Designing a minibinder for a peptidase M24 protein

The target is a peptidase M24 domain-containing protein from an Atribacteria bacterium, possibly a single domain of it. Its site is a strand flanked by helices and loops.

Target sequence: MVVTCAERYGLIVNLSRLVHFGEIAEELMDKLRAVAKVDASFITNTRPGKKVVDIFQEGIRTYGEVGYPGEWKLHHQGGATGYEARDYIATSKINEVVQPNQAFAWNPSIKGVKSEDTIIVNETENEIITDDPEWPKVEVEYNGEKISRPGILVEG

Starting binder, 76 residues: MILLVLFFFDFLSPDEVRNMIERLFRRRGVRSRFLSIEREDDEVVYTFEINNRIEARVIVRNDLGFLILDFEFRPN

This is the structural model for those sequences.
Amino acid sequence: MVVTCAERYGLIVNLSRLVHFGEIAEELMDKLRAVAKVDASFITNTRPGKKVVDIFQEGIRTYGEVGYPGEWKLHHQGGATGYEARDYIATSKINEVVQPNQAFAWNPSIKGVKSEDTIIVNETENEIITDDPEWPKVEVEYNGEKISRPGILVEG
Amino acid sequence: MILLVLFFFDFLSPDEVRNMIERLFRRRGVRSRFLSIEREDDEVVYTFEINNRIEARVIVRNDLGFLILDFEFRPN
């Protein structure tokens, strides 16, 4: 549970979740899968030693691939977190390199949906510390890998 | 007229949204204590204390008919 993670790590922890009342239109599910793929590109590429600007640019490319090439301009895409909600935000001019054990919260958005979790970067894999096994998931594919991201909770 | 603007928040009172958030916490074994509610433009911000150690801010907005819940958890 996300509360345990914030306490365990002593970090500010951010996530987004979507709730919908009633049946979900296929158009919304398409948008969700699109933003989830952008998020997957950010998460997958956030590895020790990677330049944050390169991760940012790959996310921008992925927005275009999923059919929303200008959407990234409407919101920031996230960045490093820890002592503040964002210690820094990724931009086209960012001069930072991902460090081992650093926390990141990427928050790509397409109008009506967003995908955000907090991750801890380690040498072998990223840990999604805000993961909630009881939340609905969507599966996307990025560079041949299947990756689960938070889906929409249907109420009512 | 107003029905289109009010689709989710006016069909869901502030207390109903609060109860939903508390259910989400409770189903995950998390003890929460409600602290405050504030309206900021088209968002409603709920603040909770979690397990007496964590401040949770839950920012709720309606975008294209969906509730987007942005959670920020901050250690005390």
């Amino acid at each position: 549970m996300v509360v345990t993670c914030a306490e365990r790590y002593g970090l500010i922890v951010n996530l987004s979740r979507l709730v919908h009342f009633g049946e979900i239109a296929e158009e919304l599910m398409d948008k969700l899968r699109a933003v989830a793929k952008v998020d997957a590109s950010f998460i997958t590429n956030t590895r020790p030693g990677k330049k944050v600007v390169d991760i940012f640019q790959e996310g921008i490319r992925t927005y275009g691939e999923v059919g929303y090439p200008g959407e990234w301009k409407l919101h920031h895409q996230g960045g490093a977190t820890g002592y503040e909600a964002r210690d820094y935000i990724a931009t086209s001019k960012i001069n930072e390199v991902v460090q081992p054990n650093q926390a990141f919260a990427w928050n790509p958005s397409i109008k009506g949906v967003k995908s955000e979790d907090t991750i801890i970067v380690n040498e072998t894999e990223n840990e999604i510390i805000t993961d909630d096994p009881e939340w609905p998931k969507v599966e996307v594919e990025y560079n041949g890998e299947k990756i689960s991201r938070p889906g929409i909770l249907v109420e009512g | 007229m107003i029905l289109l603007v009010l689709f989710f928040f006016d069909f869901l009172s502030p207390d109903e949204v609060r109860n939903m958030i508390e259910r989400l916490f409770r189903r995950r074994g998390v003890r929460s204590r409600f602290l405050s509610i504030e309206r900021e433009d088209d968002e409603v911000v709920y603040t909770f204390e979690i397990n007496n150690r964590i401040e949770a801010r839950v920012i709720v907005r309606n975008d294209l008919g969906f509730l987007i819940l942005d959670f920020e958890f901050r250690p005390n």

The binder's fourth strand pairs with the backbone of target Val13, Leu15, Arg17 and Val19. Every structure and binding effect described here is computed, not measured. Each design edits the parent, meaning the best binder so far.

Binder Phe25 has no steady target contact, Leu69 pairs with target Arg17, and Phe73 rests against target Val2, Val3, Val13 and Leu15. What happens with glutamine in place of Phe25, aspartate in place of Leu69 and serine in place of Phe73?

Prediction: The design is expected to bind far worse, and the parent stays. No reliable pose emerges. Losing three hydrophobic side chains may disrupt the fold or the interface, but none can be singled out.

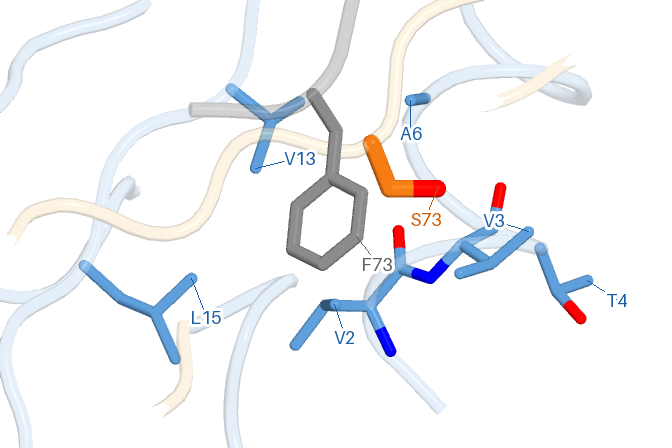
Serine (orange) in place of Phe73 (gray), overlaid on the parent's pose near target Val3, Val13 and Leu15 (blue). The close-ups each come from a single predicted structure, whose polar contacts are dashed; the text counts only contacts that most of the models share.

Binder Phe8 lacks steady contact, Leu67 touches target Val19 and Phe21, and Pro75 meets target Gly10 and Leu11. What about tyrosine in place of Phe8, alanine in place of Leu67 and glutamate in place of Pro75?

Prediction: Computed affinity is far lower, so the edits are dropped. The binder cannot be placed reliably, perhaps because both ends of its pairing strand lose packing.

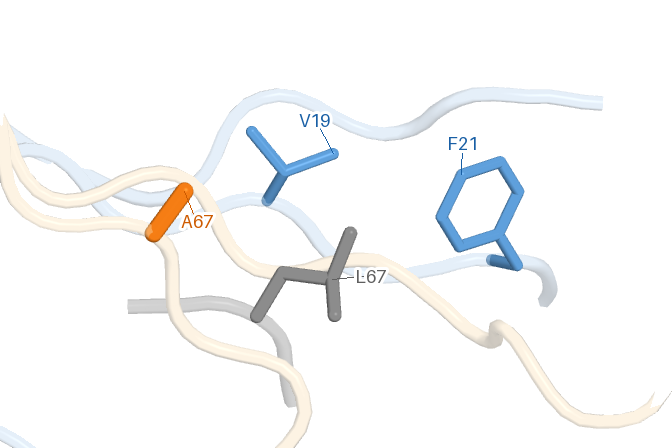
Alanine in place of Leu67, overlaid on the parent's pose beside target Val19 and Phe21.

Binder Leu64 touches target Lys111 and Gly112, Ile68 touches target Leu18 and Lys114, and Arg74 touches target Ile12. How do glutamate in place of Leu64, aspartate in place of Ile68 and histidine in place of Arg74 fare?

Prediction: The computed effect is negative, and the parent stands. His74 still meets target Ile12, but Glu64 loses steady contact and Asp68 retains only target Leu18. Nonpolar packing may matter more here than acids near lysines.

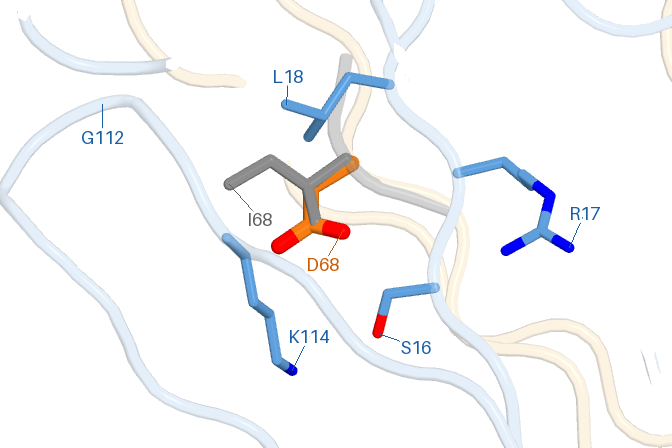
Aspartate in place of Ile68, near target Leu18 and Lys114.

Binder Ile54 lies against target Val3, Ala6 and Glu7. What follows from valine in place of Ile54, with leucine in place of both Ile68 and Phe73, which sit by target Leu18 and Leu15 respectively?

Prediction: Modelled affinity is higher, and this becomes the parent. Val54 touches only target Ala6, Leu68 keeps the same partners, and Leu73 loses target Val2. These contacts do not explain the gain.

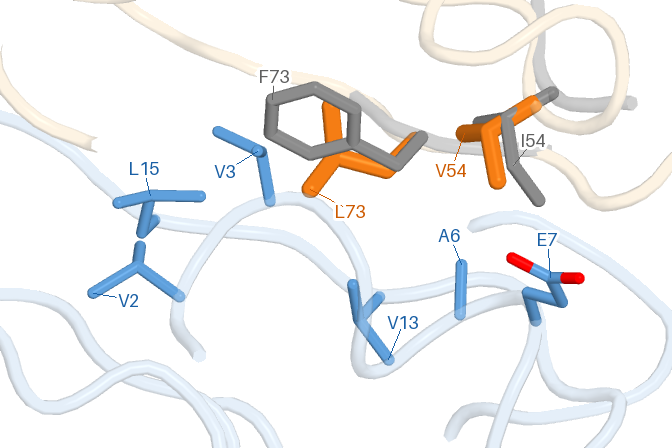
Leucine in place of Phe73 and valine in place of Ile54, near target Val3, Ala6 and Leu15.

Binder Phe11 touches target Phe21, Met20 touches target Val19, and Leu73 sits among target Val3, Val13 and Leu15. What about tyrosine in place of both Phe11 and Leu73, with arginine in place of Met20?

Prediction: The combination is computed to be strongly unfavorable and is dropped. Tyr11 loses contact, Arg20 shifts to target Phe21, and Tyr73 adds target Val2. Polar groups in nonpolar surroundings may be the cost.

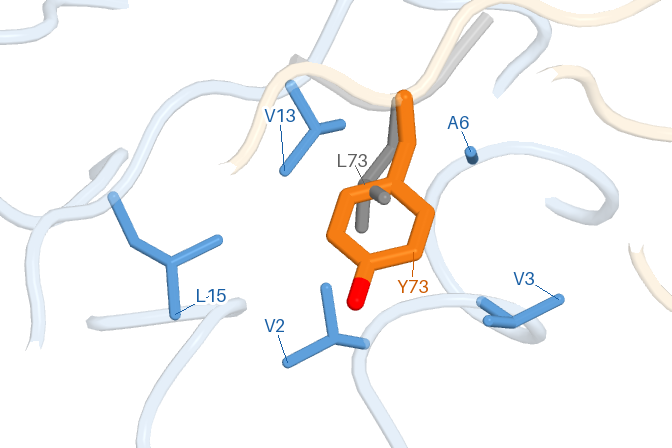
Tyrosine in place of Leu73, near target Val2, Val3, Val13 and Leu15.

What does tyrosine in place of Met20, the helix residue against target Val19, do alone?

Prediction: This design is expected to bind better and becomes the parent. Tyr20 keeps target Val19, reaches target Phe21 and hydrogen-bonds to target Glu155, which also gains a salt bridge from binder Arg27. A ring tipped with a hydroxyl plausibly suits this nonpolar patch with an acidic rim.

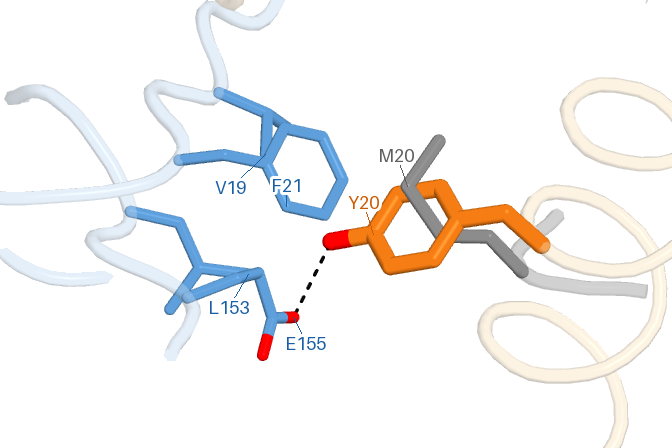
Tyrosine in place of Met20, near target Val19, Phe21 and Glu155.

Binder Ile50 leans on target Val3. What about valine in place of Ile50?

Prediction: Computed affinity is about the same, so the parent stays. Val50 makes the same contact, suggesting the extra carbon is dispensable.

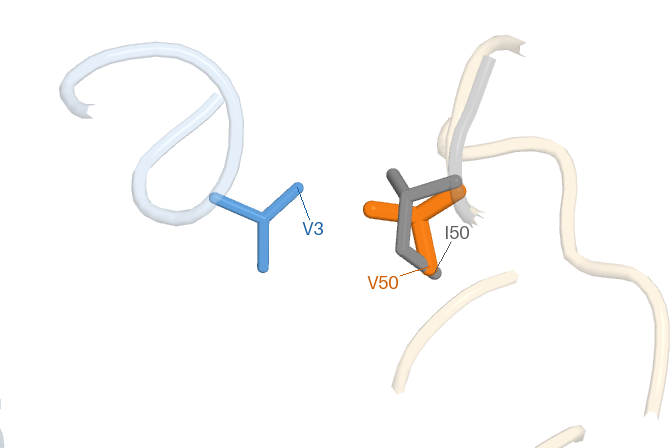
Valine in place of Ile50, beside target Val3.

Binder Leu67 pairs with target Val19 and touches target Phe21. What does alanine in place of Leu67 do alone?

Prediction: Modelled affinity is far lower, and leucine stays. The backbone bond to target Val19 survives, but Ala67 and binder Leu12 both lose target Phe21. Covering that ring appears to need a larger side chain.

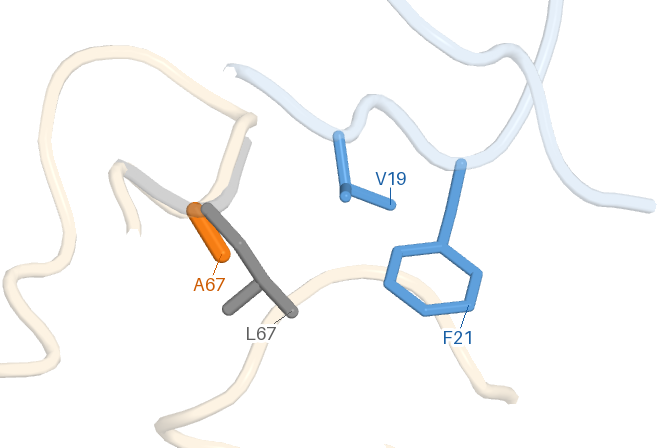
Alanine in place of Leu67, beside target Val19 and Phe21.

Binder Arg28 touches target Met1 and forms a salt bridge with target Asp132. How does valine in place of Arg28 fare?

Prediction: The computed effect is roughly neutral, and the parent remains. Val28 only grazes target Met1, Val3 and Asp132, so the bridge seems to contribute little.

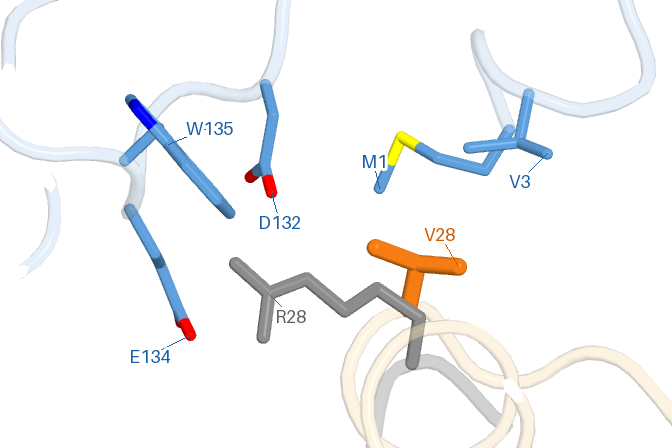
Valine in place of Arg28, near target Met1, Val3 and Asp132.

Binder Val30, Val54 and Arg74 touch target Val3, Ala6 and Ile12 respectively. What comes of tryptophan in place of Val30, glycine in place of Val54 and isoleucine in place of Arg74?

Prediction: The design is expected to bind far worse and is set aside. Trp30 adds target Met1 and Val2, Ile74 keeps its partner, and Gly54 loses contact. Glycine may loosen its strand, or tryptophan may crowd the site.

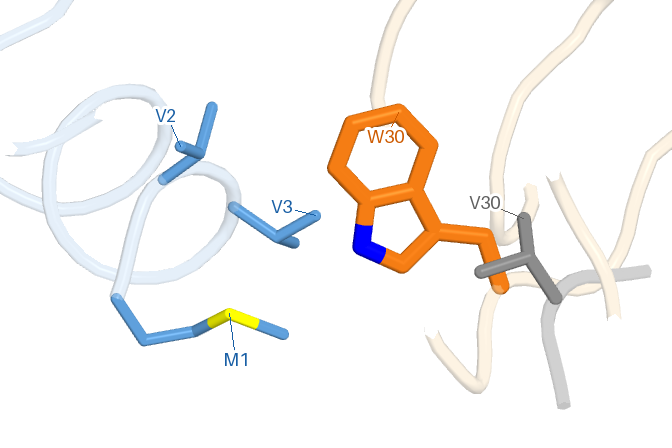
Tryptophan in place of Val30, near target Met1, Val2 and Val3.

Binder Gly65 pairs with target Phe21, and Phe66 touches target Leu18, His20 and Leu28. Binder Asp70 bonds to target Ser16 and Lys114, close to target Glu116. What about tyrosine in place of Gly65, leucine in place of Phe66 and serine in place of Asp70?

Prediction: Together the edits are computed to be favorable, giving a new parent. Tyr65 adds packing against target His20 and Phe21, Leu66 keeps the same partners, and Ser70 hydrogen-bonds to target Ser16 and Lys114. Added packing or relief from repulsion by target Glu116 could be responsible.

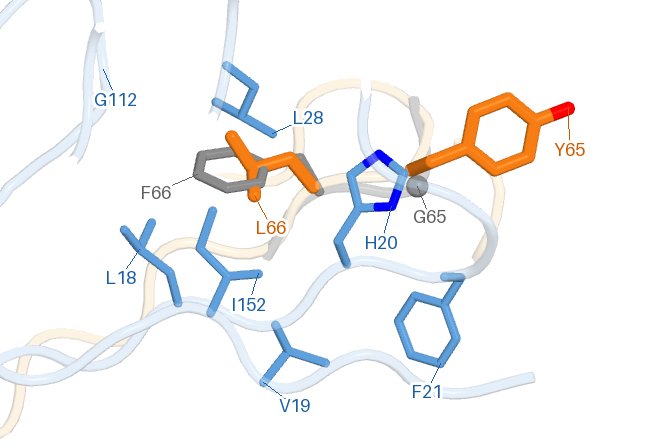
Leucine in place of Phe66 and tyrosine in place of Gly65, near target Leu18, His20, Phe21 and Leu28.

Binder Val30 touches target Val3, Glu49 has no steady partner, and Pro75 meets target Ala6, Gly10, Leu11 and Ile12. What happens with isoleucine in place of Val30, serine in place of Glu49 and arginine in place of Pro75?

Prediction: Computed affinity hardly moves, and the parent stays. Ile30 keeps its partner, Ser49 still has none, and Arg75 moves to target Glu7, possibly an even trade.

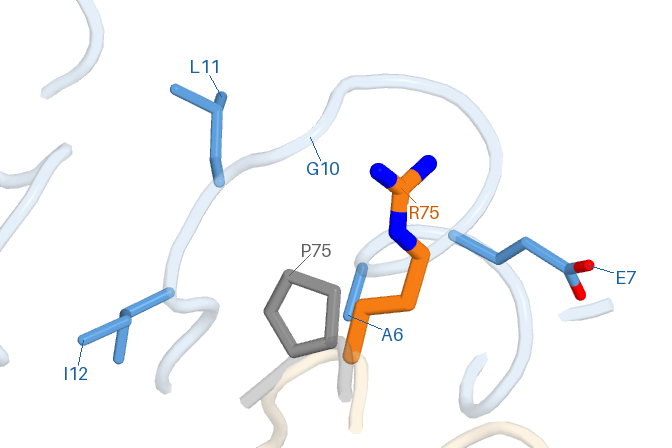
Arginine in place of Pro75, near target Glu7, Gly10 and Leu11.

Binder Leu69 bonds to target Arg17 through its backbone. What does aspartate in place of Leu69 do alone?

Prediction: The modelled effect is strongly negative, so leucine is retained. The binder adopts a different pose, leaving Asp69 without steady contact. Aspartate is charged and a poor strand former, so it probably undermines the pairing.

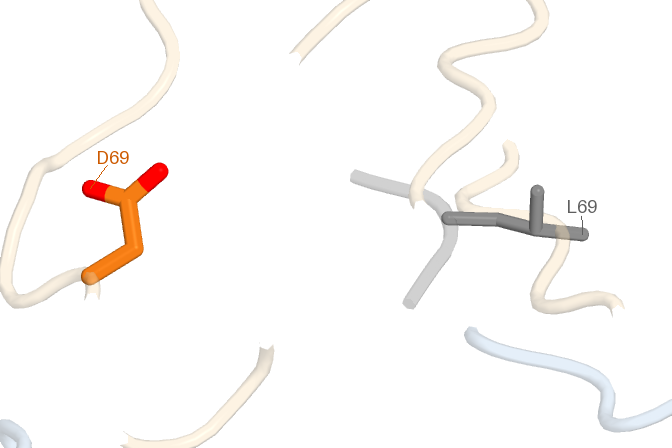
Aspartate in place of Leu69, with the parent overlaid on the new pose and no target residue close enough to draw.

How does isoleucine in place of Val30, next to target Val3, fare by itself?

Prediction: It is expected to bind about equally well and is not adopted. Ile30 adds target Met1, apparently a contact of little value.

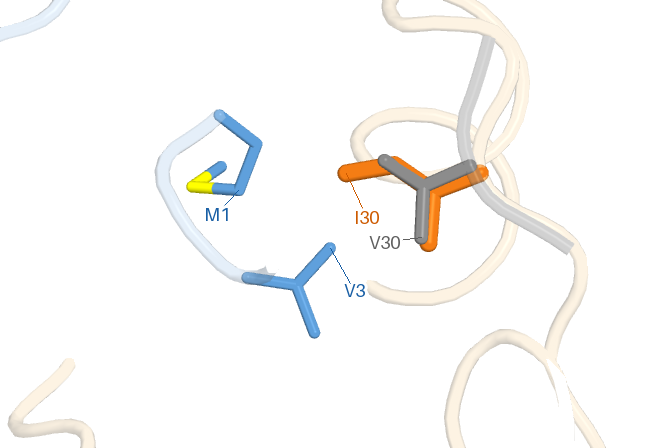
Isoleucine in place of Val30, beside target Met1 and Val3.

And what of arginine in place of Pro75 alone, where proline meets target Ala6 and the loop from Gly10 to Ile12?

Prediction: Modelled affinity is essentially unchanged, and proline stays. Arg75 again touches target Glu7, suggesting this strand end tolerates either arrangement.

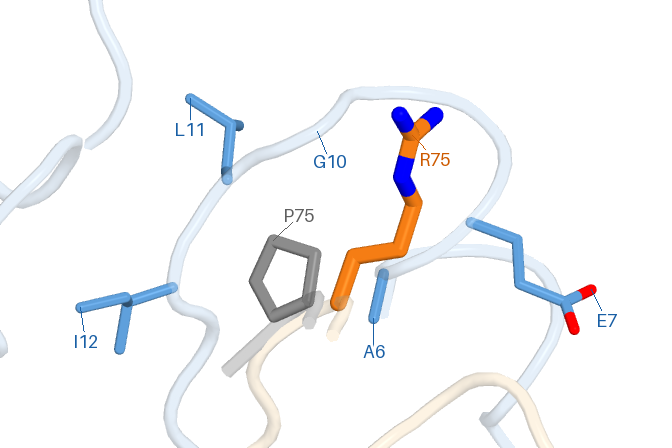
Arginine in place of Pro75, near target Ala6, Glu7 and Ile12.

Binder Leu4, Phe9 and Asn52 make no steady target contact. What about arginine in place of Leu4, asparagine in place of Phe9 and aspartate in place of Asn52?

Prediction: The computed effect is about neutral, leaving the parent unchanged. The new residues do not engage the target either, which likely explains it.

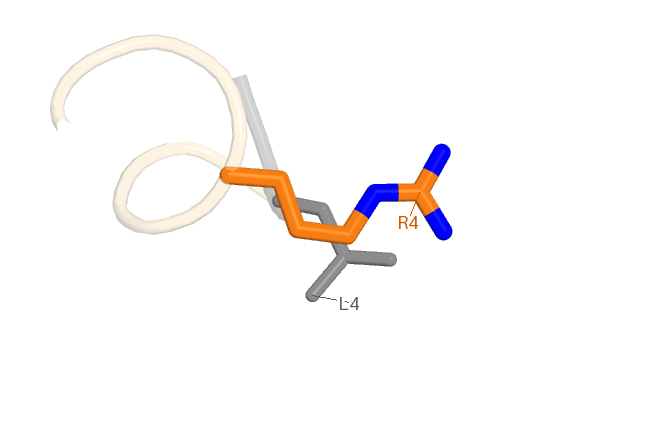
Arginine in place of Leu4, with no target residue close enough to draw.

The best design overall carries Tyr20, Val54, Tyr65, Leu66, Leu68, Ser70 and Leu73, and is predicted to bind far better than the start.

Final binder: MILLVLFFFDFLSPDEVRNYIERLFRRRGVRSRFLSIEREDDEVVYTFEINNRVEARVIVRNDLYLLLLSFELRPN

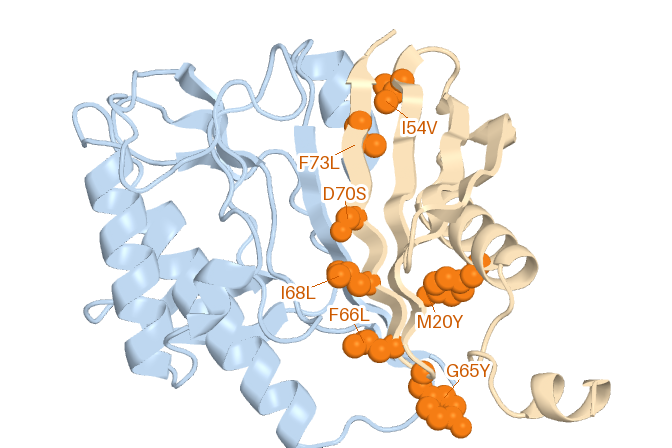
The final complex, with the target pale blue, the binder pale orange and side chains that differ from the start as orange spheres.

The predictions favor a binder strand paired along target Val13 to Phe21, with leucine at binder position 67 to cover target Phe21 and at 69, apparently to support the pairing. They favor tyrosine at binder position 20, spanning target Val19, Phe21 and Glu155. With support only from grouped edits, they also favor an aromatic ring at binder position 65, aliphatic side chains at 54, 66, 68 and 73, and a small neutral hydrogen bonder at 70.

Binder positions 28, 30, 50 and 75 tolerate the single edits tried. The predictions argue against alanine at 67 and aspartate at 69, and less directly against polar replacements in the nonpolar patches or combining a bulky residue at 30 with glycine at 54.